# Nanobody design review: a Micromonospora response regulator

The target is a response regulator transcription factor from Micromonospora.

Target sequence: EWEQVRQAHAELRGLLRRIDDPELRDRLDAVADRLVGAVNRPEGGATVPSTLSPRETDVLACVALGCTNADVADQLGLRPETVKSYLRSAMRKLGAHTRLEVVVAARRAGLLP

Starting nanobody, numbered sequentially: QVKLEESGGGSVQTGGSLRLTCAASGRNSRALDRGWFRQAPGKEREFVSGISFIGYWTGYADSVKGRFTISRDNAKNTVDLQMNSLKPEDTAIYYCAAAKNGYELTRPEEYDYWGQGTQVTVSS

The two are predicted to dock like this:
Amino acid sequence: EWEQVRQAHAELRGLLRRIDDPELRDRLDAVADRLVGAVNRPEGGATVPSTLSPRETDVLACVALGCTNADVADQLGLRPETVKSYLRSAMRKLGAHTRLEVVVAARRAGLLP
Amino acid sequence: QVKLEESGGGSVQTGGSLRLTCAASGRNSRALDRGWFRQAPGKEREFVSGISFIGYWTGYADSVKGRFTISRDNAKNTVDLQMNSLKPEDTAIYYCAAAKNGYELTRPEEYDYWGQGTQVTVSS
Repeated sequence: EWEQVRQAHAELRGLLRRIDDPELRDRLDAVADRLVGAVNRPEGGATVPSTLSPRETDVLACVALGCTNADVADQLGLRPETVKSYLRSAMRKLGAHTRLEVVVAARRAGLLP
Repeated sequence: QVKLEESGGGSVQTGGSLRLTCAASGRNSRALDRGWFRQAPGKEREFVSGISFIGYWTGYADSVKGRFTISRDNAKNTVDLQMNSLKPEDTAIYYCAAAKNGYELTRPEEYDYWGQGTQVTVSS
């Protein structure tokens, strides 16, 4: 149920703020985002969902402008592995298998500027 | 340590405009998602608008959509809220907020840092 999932996600994010290791916290944040994204998928499989998260939107917009994962990681203060996790989450949400496909799908869905 | 400072509040008549600015300073203050919340007397604090760190994601409460515009200037480390067509219902203390890794920027518990607030008063 969505209310329970949102409550659990909020609790997890509260606990993550207590983690002192910023790299571990970033990785756990990305995992939490993927779990919420997987639960939020529309019924019926790979059909494009309605929303990207704020971080997924920033990541995809940068990729659409030609940024590498390292470029995005530097701009967002993240590790490259965390950027990859955001990309995989966006790809899963949009039913895409490549960087080019995910950008095209996001633009078609009106999710990028 | 991140510090947030609001400015631009004040009094205006119905239909008027105000521009709020939130300046962030301090160590690690530049890689943050930002948001505006407001609280009227006797009411709970409510989300007004949010913007992702790079700025490609923006969000608005339904009550302000089409009237308010959020923007950011990462070189100046500021976020602005342009408030047009103001109504008496917009009267509140407006708070800026910042989040390190906000997933759902409409929720106040996602935000790690808060400003002191600035009063906006819209008279009939």

All structures and binding effects here are model predictions, not experimental findings.

## The CDR3 edge and the CDR2 loop

Following E109->D in CDR3, the complex shows essentially unchanged predicted binding. Both residues hydrogen-bond to target R17 through the backbone, which may explain why a shorter side chain matters little. The parent sequence keeps E109.

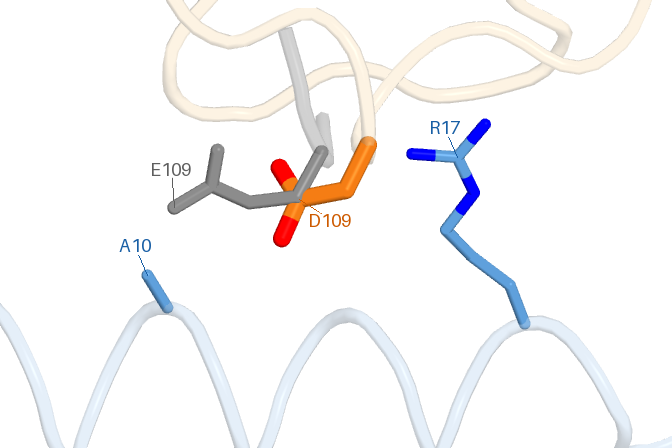
E109->D near target A10 and R17, with the old side chain gray, the new one orange and target residues blue. The close-ups each come from a single predicted structure, whose polar contacts are dashed; a bond that most other predictions lack is treated as absent in the text.

Trial 2 tries Y56->D in CDR2; binding drops, per the model, and no reliable pose emerges. Binder Y56 lies against target D58, A61 and P113. Aspartate probably gives up that packing while bringing a negative charge close to target D58. Y56 stays.

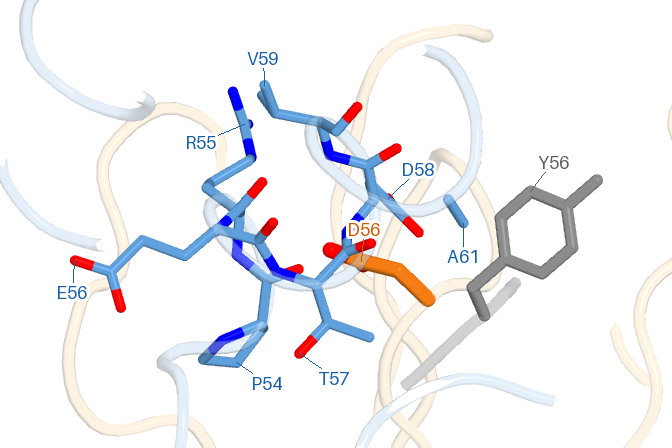
Y56->D overlaid on the earlier pose, near target T57, D58 and A61.

When introduced into this binder, F53->V greatly improves predicted binding. Valine keeps the backbone hydrogen bond to target D58 and the packing on L76, but drops the contact with Q75. An unfavorable approach between binder D33 and target D58 also disappears. The smaller side chain may let CDR2 settle more comfortably. This variant becomes the parent sequence.

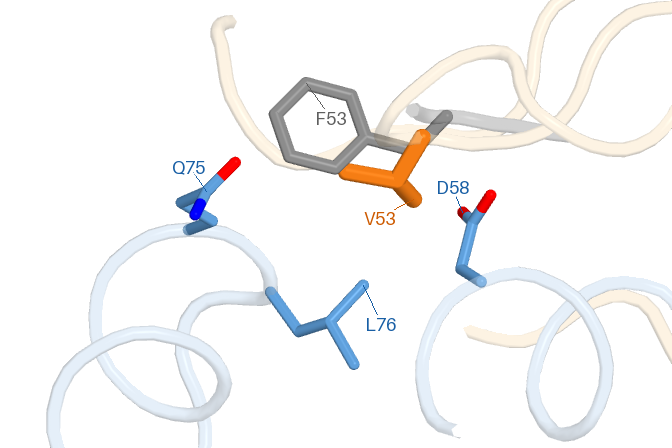
F53->V beside target D58, Q75 and L76.

## The loops facing target R13 and R55

When it comes to G55->N, N101->G and L105->Y together, predicted binding gets much worse, and the binder cannot be placed reliably. In the parent sequence, G55 hydrogen-bonds to target D58 through its backbone, N101 hydrogen-bonds to target R13, R55 and Y86, and L105 rests on target P54. Lost polar contacts or added bulk could be responsible. None is kept.

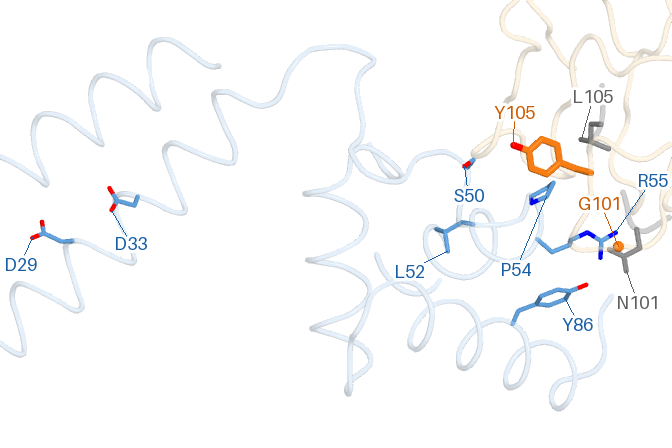
N101->G and L105->Y near target D29, P54, R55 and Y86.

With N101->Y, the modelled interaction is about as strong as before. Tyrosine trades asparagine's contacts with target R13, D29, R55 and Y86 for packing and a hydrogen bond at target D20, while binder Y103 stops packing on target R13. Gains and losses apparently balance, and N101 stays.

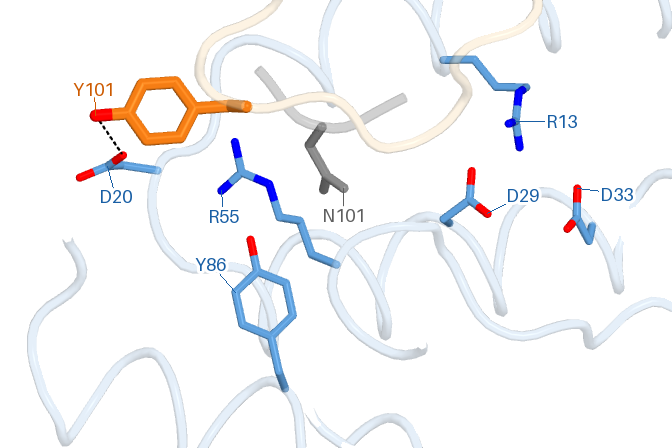
N101->Y among target R13, D20, R55 and Y86.

The V53->F, G102->N and R107->S variant is built from the parent sequence. It is predicted to be much the weaker binder, with no dependable pose. Binder G102 and R107 only graze target R13 and Q7, respectively. Restoring phenylalanine reverses the gain of trial 3 and likely contributes, though replacing a flexible glycine could also strain CDR3. The variant is dropped.

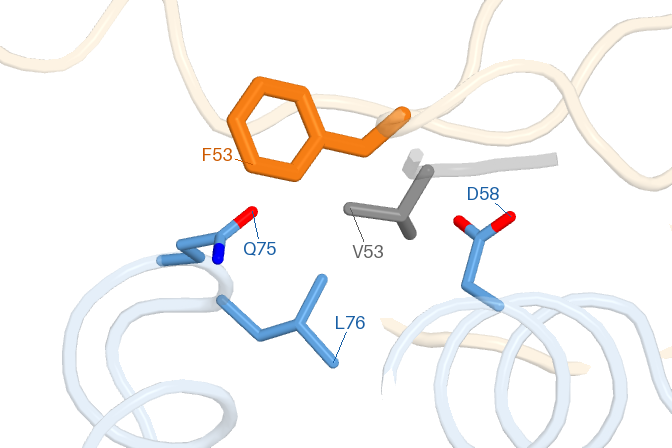
V53->F beside target D58, Q75 and L76.

Following W57->K, N101->E and E110->Y, the complex shows severely impaired predicted binding and an uncertain pose. The set removes the tryptophan covering target P54 and T57, alters the polar contacts at binder position 101, and takes away the acid that pairs with target R13. Their separate costs are unknown, and the parent sequence stands.

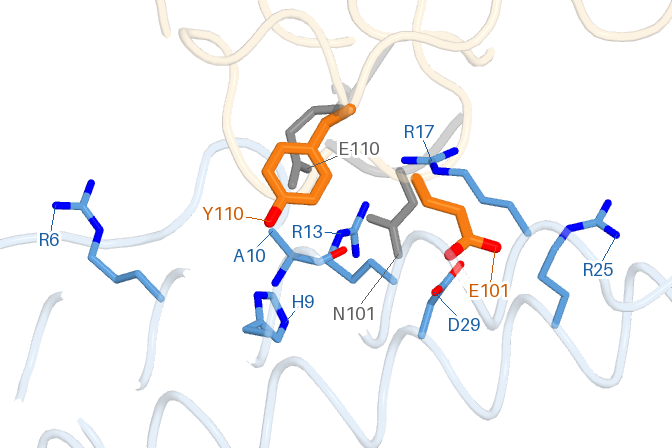
N101->E and E110->Y overlaid on the earlier pose, near target R13, R17, R25 and D29.

## The surface from target P54 to L76

Trial 8 tries V53->Y, I54->N and W57->V; binding drops sharply, per the model, leaving no trustworthy pose. Binder V53 and I54 both pack on target L76, and W57 covers target P54 and T57. A bulky ring at 53, a polar amide at 54 and a small side chain at 57 could each disturb this largely nonpolar fit. All are discarded.

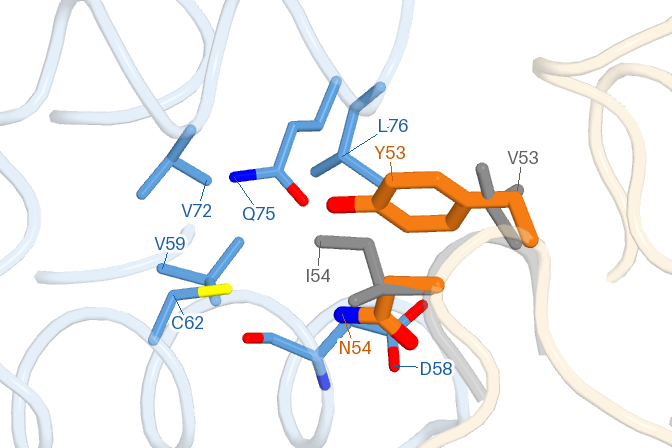
V53->Y and I54->N overlaid on the earlier pose, near target D58, Q75 and L76.

Introduced together, I54->F, K100->R and L105->A greatly impair predicted binding, and the pose is unresolved. Binder I54 fits against target D58, Q75 and L76, where a ring may be too large, and alanine would offer target P54 less surface than L105 does. Binder K100 bonds to target R55 through its backbone, and arginine would retain its like charge near target R25. Nothing carries forward.

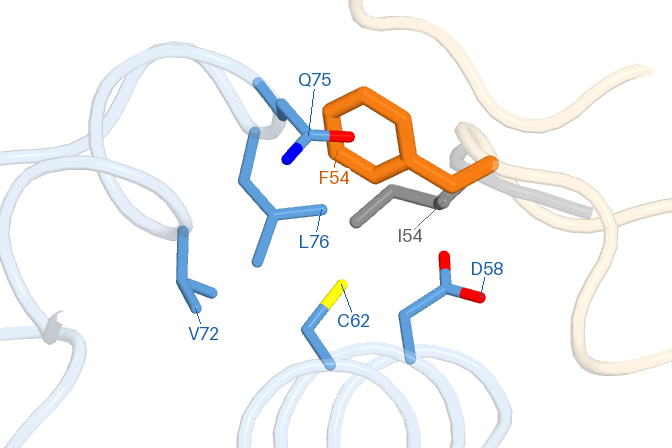
I54->F overlaid on the earlier pose, near target D58, C62, Q75 and L76.

As for A31->Y, I54->L and Y56->F, predicted binding gets better. In CDR1, alanine only brushes target Q75, L76 and G77, whereas tyrosine packs against them. Binder L54 and F56 preserve their predecessors' contacts. The added surface at 31 is a plausible but unisolated cause, and the gain comes despite binder G55 losing its hydrogen bond to target D58 and binder D33 nearing that acid again. This becomes the parent sequence.

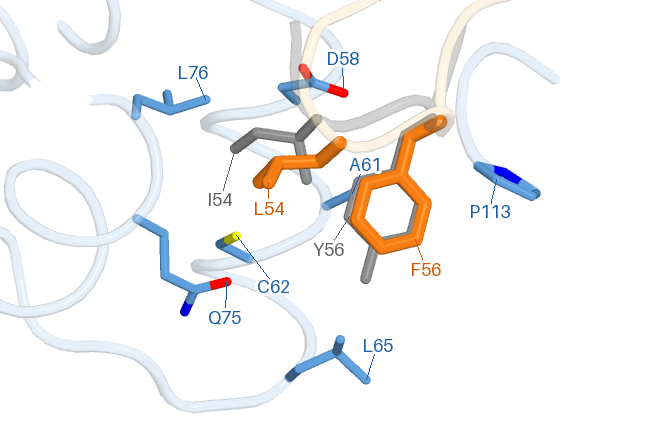
Y56->F and I54->L near target D58, A61, Q75, L76 and P113.

Due to S52->T, F56->P and W57->F, the modelled interaction is badly undermined and has no reliable pose. Binder S52 and the F56 backbone both hydrogen-bond to target D58. Proline lacks a backbone NH and the ring that packs on target A61 and P113, so it is a reasonable suspect, although the changes at 52 and 57 could also disturb packing on target P54. The set is rejected.

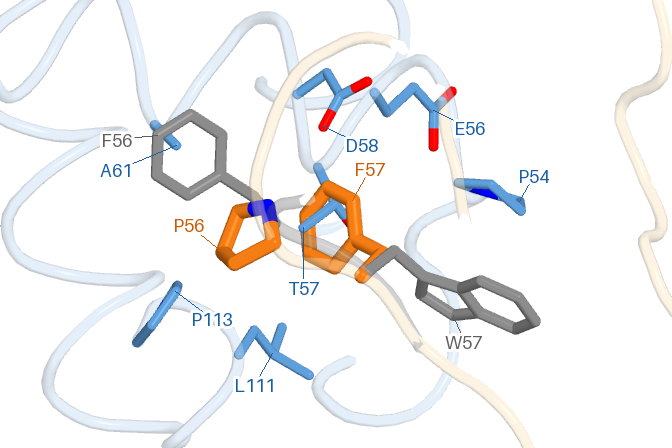
F56->P and W57->F overlaid on the earlier pose, near target P54, T57, D58 and P113.

The L54->Y, Y103->I and R107->S variant is predicted to bind far more weakly than the parent sequence, without a credible pose. Binder Y103 packs on target H9, R13 and S53, while R107 hardly reaches target A10. As in trial 9, a ring at 54 may crowd target Q75 and L76, but neither trial tests it alone. The parent sequence is retained.

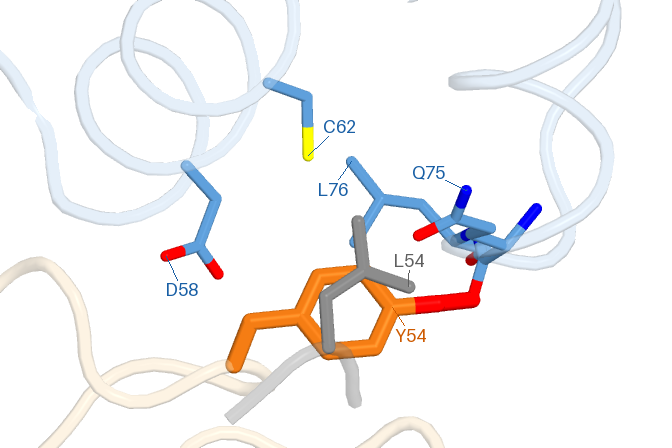
L54->Y near target D58, C62, Q75 and L76.

## Polar contacts and the neighboring loops

Following G55->S, N101->Q and Y103->N, predicted binding is roughly unchanged. Like glycine, serine at 55 only skims target D58. Glutamine loses the hydrogen bond from binder N101 to target R55, and asparagine exchanges the packing of Y103 for glancing contact with target S53 and P54. Those CDR3 contacts therefore seem to contribute little. The substitutions are not adopted.

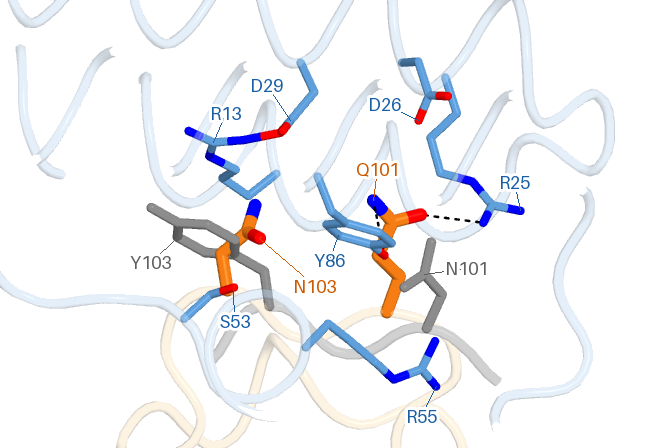
Y103->N and N101->Q near target R13, S53, R55 and Y86.

Trial 14 tries Y31->T, W57->V and E110->R; binding falls steeply, per the model, and the pose is uncertain. The binder loses the rings that cover target Q75 to G77 and target P54 and T57. Binder E110 is by now only loosely in contact with target R13 and R17, but arginine there could repel them. None is retained.

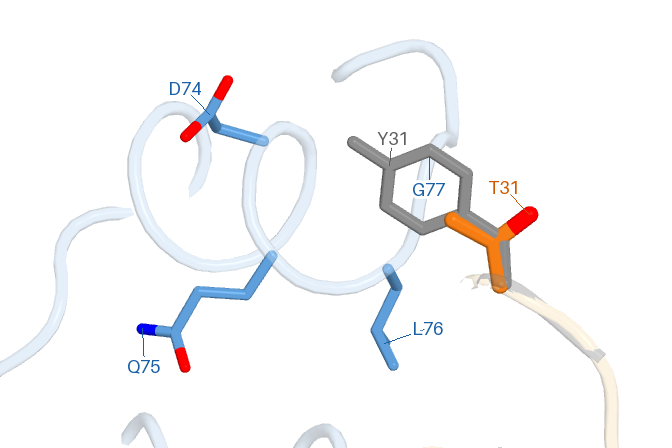
Y31->T overlaid on the earlier pose, near target Q75, L76 and G77.

When introduced into this binder, D33->N, L54->I and N101->I strongly impair predicted binding, with no dependable placement. Isoleucine at 54 was accommodated earlier, and position 101 has tolerated other residues. Suspicion thus falls on losing the salt bridge from binder D33 to target R55, although isoleucine at 101 also forfeits a hydrogen bond to that arginine. The parent sequence stands.

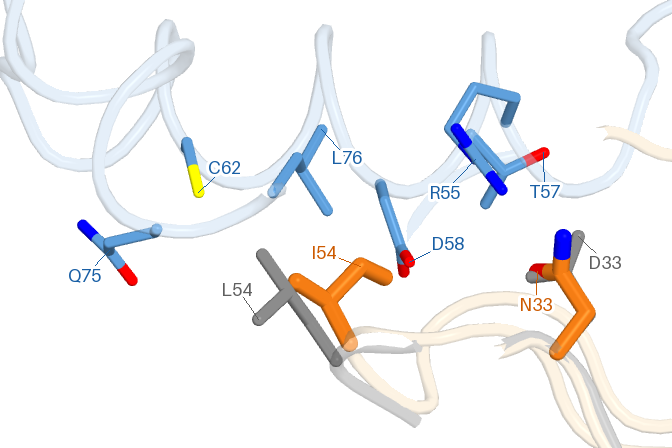
L54->I and D33->N overlaid on the earlier pose, near target R55, D58 and L76.

When it comes to S52->V, F56->K and W57->Y, predicted binding gets much worse and no convincing pose appears. Valine cannot reproduce the hydroxyl bond from binder S52 to target D58, lysine puts a charge against nonpolar target A61 and P113, and tyrosine offers target P54 and T57 a smaller ring. Any of these may contribute, and all are dropped.

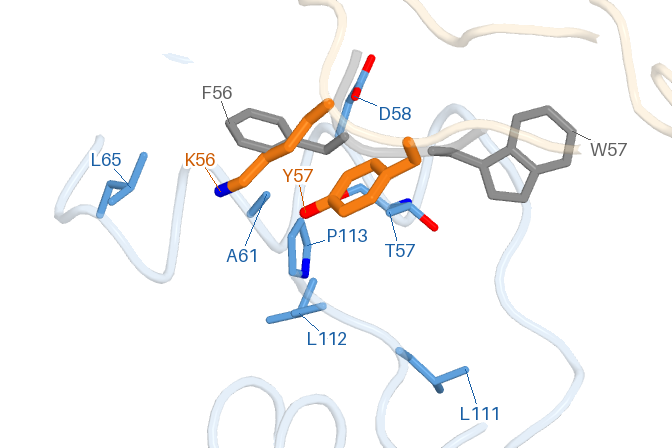
W57->Y and F56->K overlaid on the earlier pose, near target T57, D58, A61 and P113.

Due to N101->D, Y103->R and E104->T, the modelled interaction is reinforced. Binder D101 trades a hydrogen bond to target R55 for a salt bridge with R25 and a hydrogen bond to Y86. Binder R103 leaves tyrosine's site on target H9, R13 and S53 and forms salt bridges with target D26, D29 and D33. Binder T104 just brushes target P54, where E104 had no steady contact. Elsewhere, binder D33 gains packing on target R55, while binder R107 nears the like charge of target R13. Better charge matching probably explains the gain, though no substitution is isolated. The set is kept.

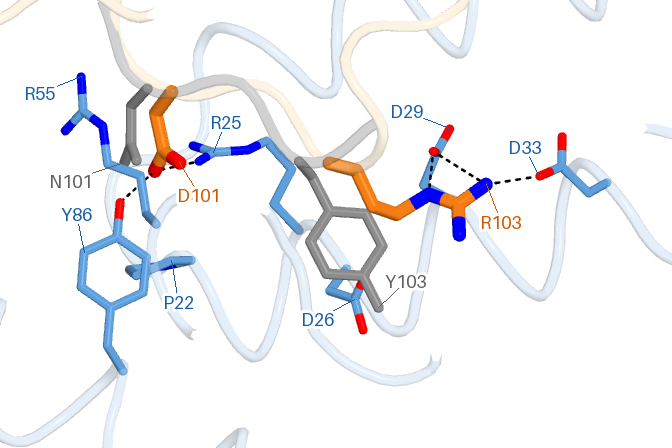
Y103->R and N101->D, with the old binder overlaid on the new pose, near target R25, D26, D29, D33 and Y86.

## The whole interface

The best design carries A31->Y, F53->V, I54->L, Y56->F, N101->D, Y103->R and E104->T. It is predicted to bind far better than the start, with a confidently modelled interface.

Final sequence: QVKLEESGGGSVQTGGSLRLTCAASGRNSRYLDRGWFRQAPGKEREFVSGISVLGFWTGYADSVKGRFTISRDNAKNTVDLQMNSLKPEDTAIYYCAAAKDGRTLTRPEEYDYWGQGTQVTVSS

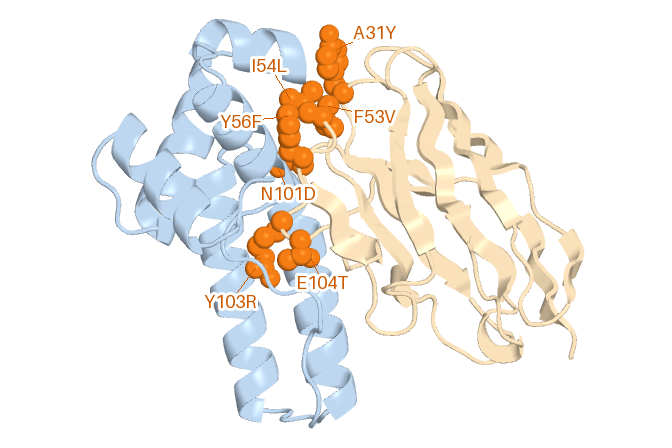
The final complex, with the target pale blue, the binder pale orange and side chains that differ from the start as orange spheres.

The predictions favor a CDR2 loop anchored on target D58 by the S52 hydroxyl and the backbone at 53, 54 and 56. Around that anchor, they favor valine at 53 and leucine or isoleucine at 54 against target L76, an aromatic at 56 against target A61 and P113, and W57 and L105 over target P54. Tyrosine at 31 extends the packing to target Q75 through G77.

They also favor matched charges: binder D33 against target R55, aspartate at 101 against target R25, and arginine at 103 against the acidic helix bearing target D26, D29 and D33. The starting salt bridges to target R13 and R17 appear dispensable.

The clearest choices to avoid, each tested alone, are phenylalanine at 53 and aspartate at 56. Rings or asparagine at 54, replacements for S52 or W57, and a neutral residue at binder position 33 also look risky, but they fare poorly only alongside other substitutions, so their individual costs remain uncertain.